Side-chain replacements in a minibinder for a DUF1439 domain-containing protein

The starting design was a 70-residue minibinder with two helices, modelled against a DUF1439 domain-containing protein from Pseudomonadota.

Target sequence: MHRRLALSHALTAALALAAGCASAQPSYTISTQQLQQALAERFPRSYPLGGLLDLQLQTPQLTLLPERNRLNAVLDVAASGALLQARRYTGAFDVDFGLRYEPTDRTIRAHDLHVNALRLDGVQPSAAGMLQRYGQQLADQSLREVVLHQLRDKDLALADGMGLQPESITVTPRGLLVRFGTKPLS

Starting binder sequence: GDDDDDDDDERRRRRRREEEKMRRAMRMMRMMRRIIRALAAENGWDEGEVKELMFVSYFFIIAAVFNEDQ

Computed backbone of the complex, before any changes:
């Protein structure tokens, strides 16, 4: 299995545990540590892009922002390759985003992504200035709403059997609280 | 005066250089987008991975093009 989606594995466990509770609105909390551990199973990653760029993405470091119902992620990155004239560049992205469940296609999505900072090491101030000026525009064009994970039928089997689906994902000081609610008819 | 003319000329030259660099960066971004989509089909990368790779690639392309100032 080449693909391990940290959020989906934690969410699958949450659905199984929540479906076992006999409450009016089952819920489950996914801790920061569980999220970070699940990311460590997928990262770091290297992406050879045809020899033109070779991207190296380090494991994102997550911080919960409960007051704003968002996550902060810091991702260290590096690149080299023919488009960069064989120079190696390093940098970091610092972003905030919310999470939501989309019932029409059963996906977990990062939404309303905001770029807090784009850092690039060892570049002239003009290059850094261009990145700061255009960073949010680039994110808006590419990352406005990003599907993080497609839930499979087996991931939701217990909830489906109980007539439930994820209703909300709330960021709390203890972790991500996933609440389940009754599916709408039809 | 001569100082005013020199300042206007320098501002105009700087603007042209930045515009030329942005046009080159956009050409490189278009090429990289095609490559990433082709590789995604080959490797089975999901839509989230593709979007992340495009963003990171564009970030470094802009950085490299504007860091070339001689």

The binder's first helix laid methionines and other nonpolar side chains against target L49, L52, L53 and L83. Its second helix set F55, V56, F59 and F60 into a hydrophobic surface lined by target strands and helices, including F93, L120, L131 and L138. At one edge, binder E49 formed a salt bridge with target R45 and a hydrogen bond with Y47; at the other, the binder's tail hydrogen-bonded to target Q124.

All structures, and all gains or losses in binding, were computed rather than measured. Each candidate was compared with the parent sequence, the best design up to that point.

The first candidate combined E49→Y, L53→F, F66→Y and E68→Y, and predicted binding was far weaker. In the parent, binder E49 and L53 both met target Y47, F66 lay against target A127 and M130, and E68 grazed target Q85. The candidate could not be placed reliably on the target, so its contacts offered no explanation, and no single replacement could be blamed.

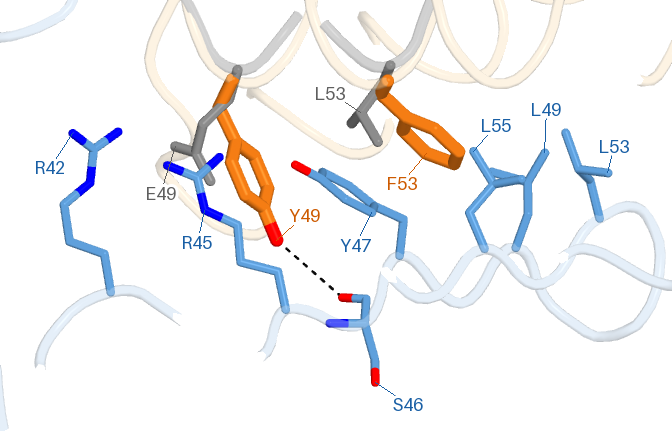
E49→Y and L53→F near target R45, Y47 and L55, with old side chains in gray, new ones in orange and target residues in blue. The close-ups each come from a single predicted structure, whose polar contacts are dashed; the discussion ignores those that don't recur across predictions.

The pair I35→V and D69→P was predicted to be beneficial. Binder I35, in the first helix, had rested against target L52, whereas the shorter valine only brushed L49, G50 and L52. In the tail, proline gave up the backbone hydrogen bond from D69 to target Q124. These lighter contacts did not explain the gain, but both replacements entered the parent sequence.

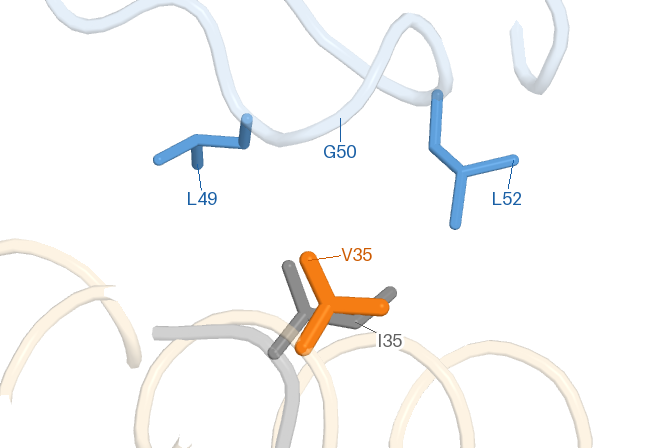
I35→V beside target L49, G50 and L52.

For K51→Y with F66→L, the predicted effect was strongly negative. Binder K51 had lightly touched target S142 and L143, and tyrosine found no lasting partner. Leucine at 66 kept target A127 and M130 and also reached L131. So modest a change in contacts left the large loss unexplained.

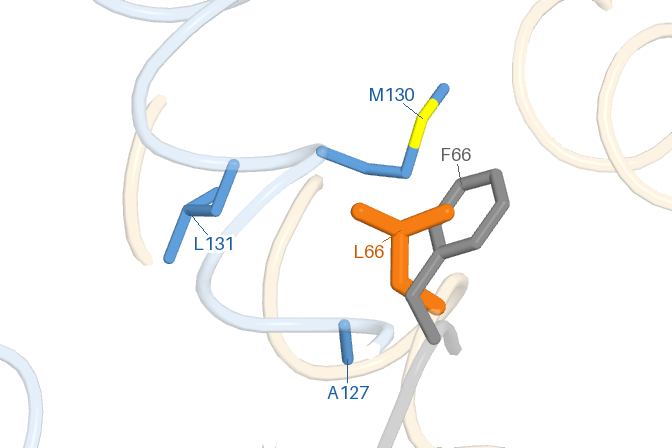
F66→L with target A127, M130 and L131.

On its own, F66→A was predicted to be neutral. Alanine still met target A127 and M130, while binder E18 gained contact with target M130 and a salt bridge to R133. The aromatic ring thus appeared dispensable, though the parent sequence retained it.

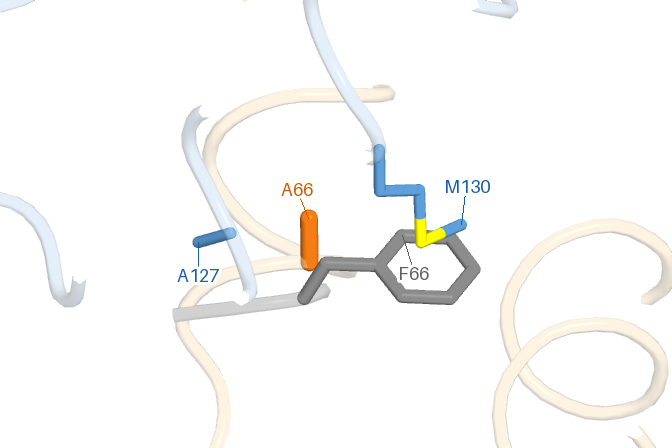
F66→A with target A127 and M130.

E52→L, in the binder's second helix, was predicted to stabilize the complex. Glutamate had only skimmed target L143, whereas leucine settled against target L57, and binder E68 gained a backbone hydrogen bond to target Q124. Burying a carboxylate among nonpolar groups costs it favorable contact with water, so leucine probably suited this greasy patch better. It was carried forward.

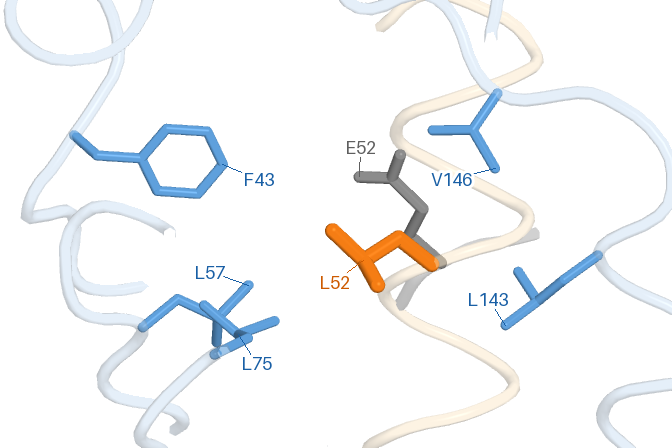
E52→L among target F43, L57, L75, L143 and V146.

Together, L53→W and A64→L were computed to be highly unfavorable. Tryptophan extended binder position 53 from target Y47 to L55 and L57, and leucine at 64 met target L83 and L84 in place of Y89. Meanwhile, binder M32 lost target L83, and binder E68 lost its hydrogen bond to Q124. The larger side chains may have pushed the binder out of its fit, a reminder that new local contacts can carry costs elsewhere.

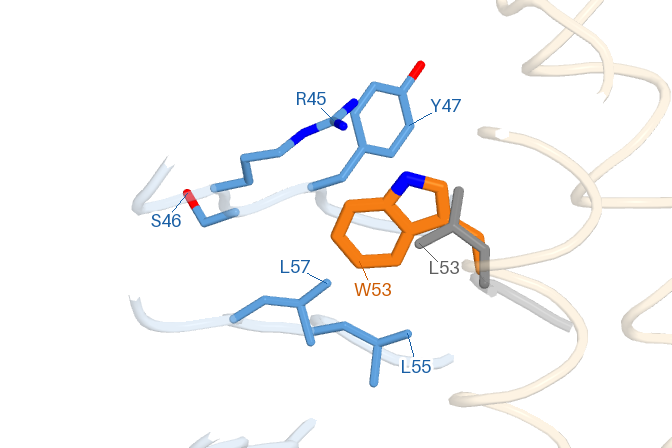
L53→W near target Y47, L55 and L57.

With E49→M and E68→D, predicted binding was essentially unchanged. Methionine stayed against target Y47 but could make neither the hydrogen bond to it nor the salt bridge to R45. Aspartate at 68 lost the backbone hydrogen bond to target Q124. These polar links apparently contributed little net stability, as is common where water competes for them. Neither replacement was kept.

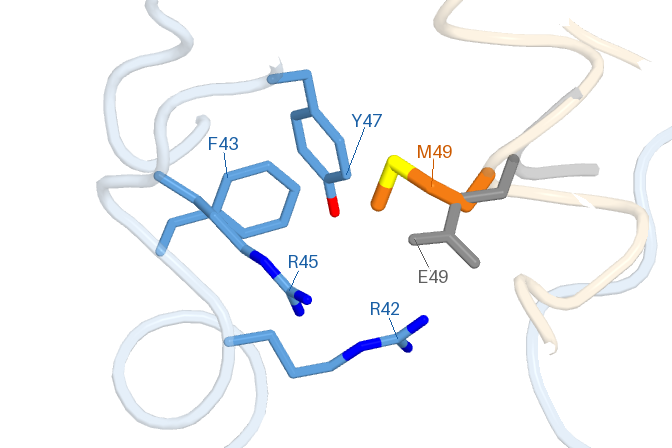
E49→M beside target R45 and Y47.

The next candidate carried W45→R, E49→F, S57→F and F66→H, which were predicted to destabilize the complex severely. In the parent, binder W45 covered target Y47 and L49, E49 engaged R45 and Y47, S57 sat just within reach of L49, L53 and L55, and F66 lay against A127 and M130. No dependable binding arrangement emerged for the candidate. Adding charge at 45 or bulk at 57 could plausibly have disturbed the fit, but neither was tested alone.

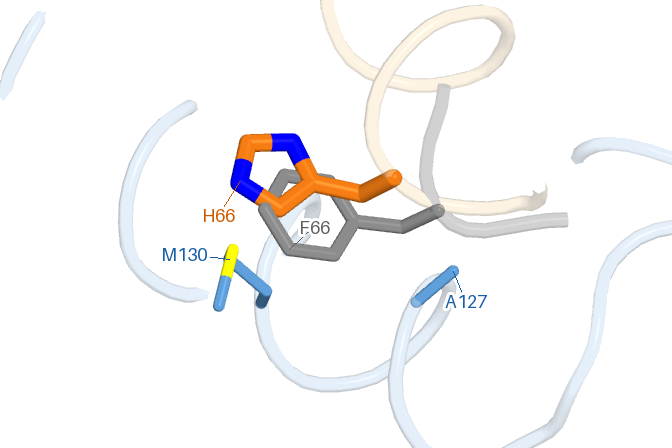
F66→H with target A127 and M130.

When L53→F was made alone, predicted binding was much weaker. Phenylalanine kept target Y47 and added L57, but binder W45 lost its contact with Y47, E49 lost its hydrogen bond to that residue, and M32 lost target L83. The rigid ring seemed to disrupt the packing around Y47. This suggested that an aromatic residue at binder position 53 had also contributed to the earlier losses with phenylalanine and tryptophan.

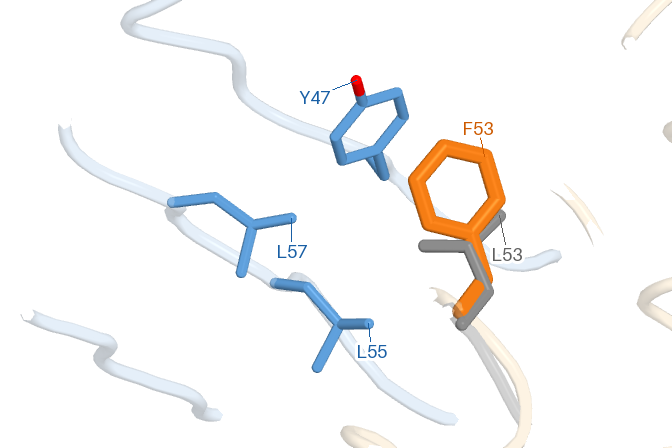
L53→F beside target Y47, L55 and L57.

The predicted effect of D6→P, G48→S, M54→T and A63→G was positive. Binder position 6 remained away from the target. G48 had only grazed target V146 and V147, whereas serine hydrogen-bonded to the V147 backbone. Threonine brought position 54 into faint contact with target S142, and glycine loosened the contacts of position 63 with target L120 and L131. Nearby, binder F55 gained target L118 and S142, and F59 gained R119. The new hydrogen bond and closer seating of these rings may have helped, though credit could not be divided. All four replacements joined the parent sequence.

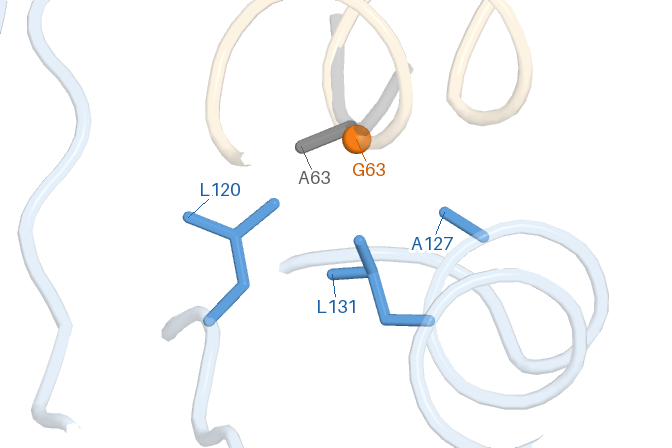
A63→G near target L120, A127 and L131.

M32→I made no appreciable difference to predicted binding and was not adopted. Like methionine, isoleucine contacted target L49, L52, L53 and L83. Surrounding contacts were traded: binder V35 gained target L49, for example, while F55 lost L118. This leucine-rich patch seemed to accept either nonpolar shape.

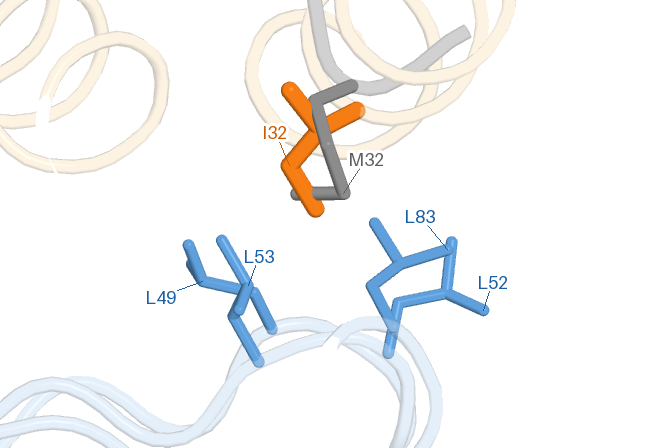
M32→I among target L49, L52, L53 and L83.

The replacement I62→V was predicted to be neutral. Valine held on to target L131 but no longer reached L138, and contact with target S142 passed from binder F55 to T54. The extra carbon of isoleucine apparently mattered little, and the parent sequence stood.

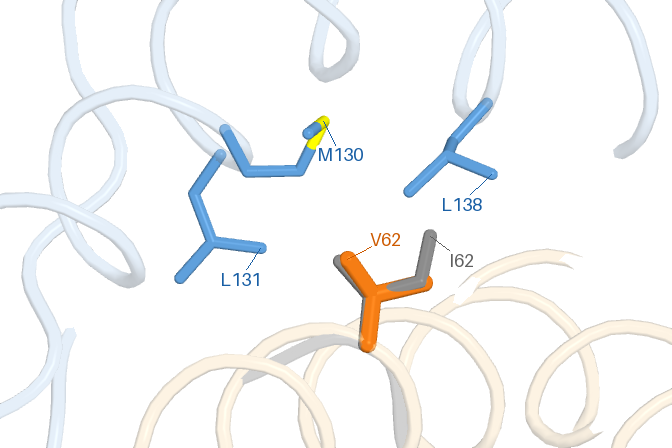
I62→V near target M130, L131 and L138.

A candidate with K51→Q, L53→I, Y58→F and F59→L left predicted binding about level with the parent. Glutamine exchanged the hydrogen bond from binder K51 to the target E145 backbone for contact with V146. Isoleucine at 53 kept target Y47 and added L49, consistent with that site accepting a medium aliphatic group. Phenylalanine at 58 retained target L138, while leucine at 59 kept L118 and L131 but lost F93, R119 and L120. Gains and losses may have offset one another, and none of the set was retained.

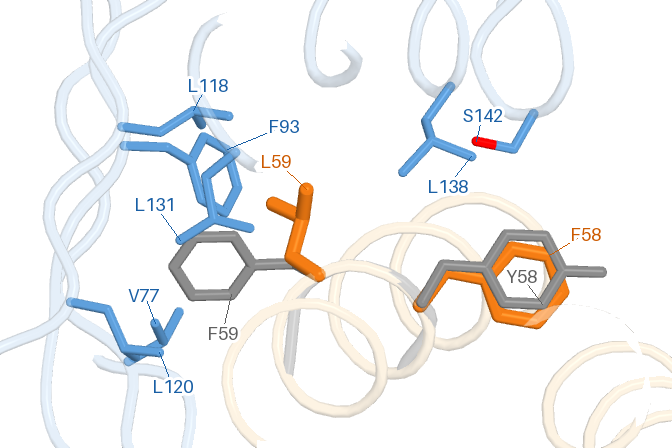
F59→L and Y58→F with target F93, L118, L120, L131 and L138.

Combining M32→I with F66→A was computed to be neither favorable nor unfavorable. Binder I32 held target L49, L52 and L53 but not L83. A66 kept target A127 and a backbone hydrogen bond to Q124, losing M130 and the bond to S126. Two individually tolerated replacements thus remained tolerated together, without displacing the parent.

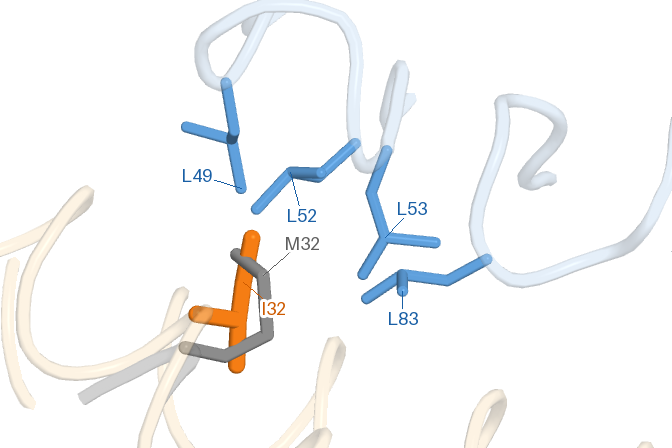
M32→I beside target L49, L52, L53 and L83.

For M31→R, E49→K, Y58→A and I61→L, the predicted effect was negligible, and the parent was again retained. Arginine at 31 kept target L52 but lost L83, alanine at 58 still touched target L138, and leucine at 61 added target L53 to L83. Lysine at 49 lay against target Y47, replacing the salt bridge with a like charge near R45. That even this reversal was tolerated, albeit alongside other changes, again suggested that the salt bridge was not essential.

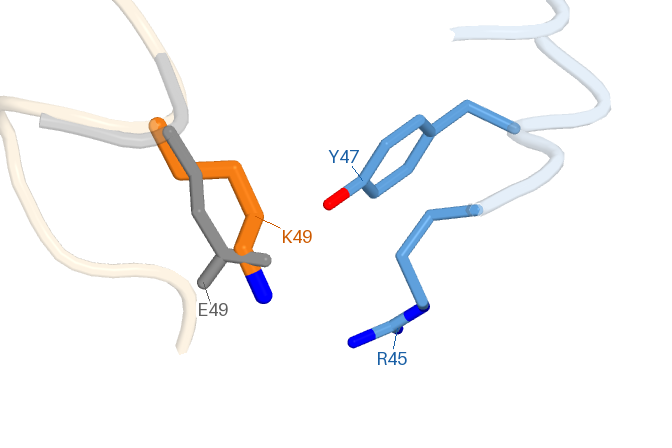
E49→K beside target R45 and Y47.

The best design overall carried D6→P, I35→V, G48→S, E52→L, M54→T, A63→G and D69→P. Its interface was modelled with confidence, and its predicted binding was far stronger than that of the starting design.

Final binder sequence: GDDDDPDDDERRRRRRREEEKMRRAMRMMRMMRRVIRALAAENGWDESEVKLLTFVSYFFIIGAVFNEPQ

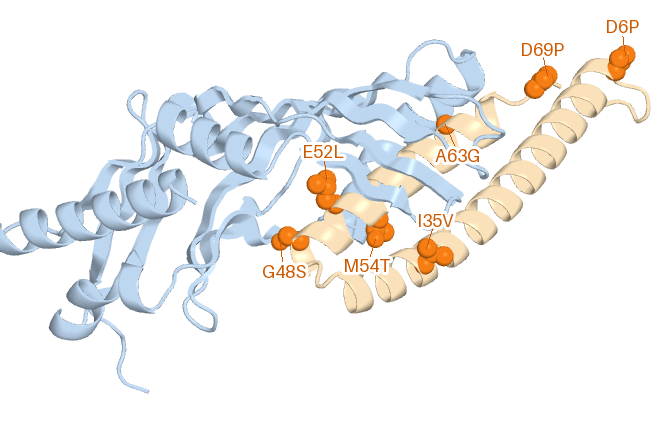
The final complex, with the target in pale blue, the binder in pale orange and side chains that differ from the start as orange spheres.

For this target, the predictions favored a broad, closely fitted hydrophobic interface. Binder F55, V56, F59 and F60 formed its center around target F93, L118 and L120, although only F59 was varied, and leucine was tolerated there within a larger set. Binder M32 or I32 suited the target's leucine patch, and W45 covered target Y47 and L49. The clearest single predicted gain came from leucine in place of glutamate at binder position 52, against target L57. Serine at 48, bonded to the target V147 backbone, and glycine at 63 were favored only as part of a group.

Binder position 53 was best kept as leucine or isoleucine, and the predictions argued against aromatic rings there. Position 49 accepted flexible side chains of either charge or none, while rings at that site appeared only in heavily penalized combinations. Positions 58, 62 and 66 tolerated smaller residues. Tyrosine at 51 with leucine at 66 was a pairing to avoid, and added bulk at 57 or 64 and arginine at 45 deserved caution, though none was tested in isolation.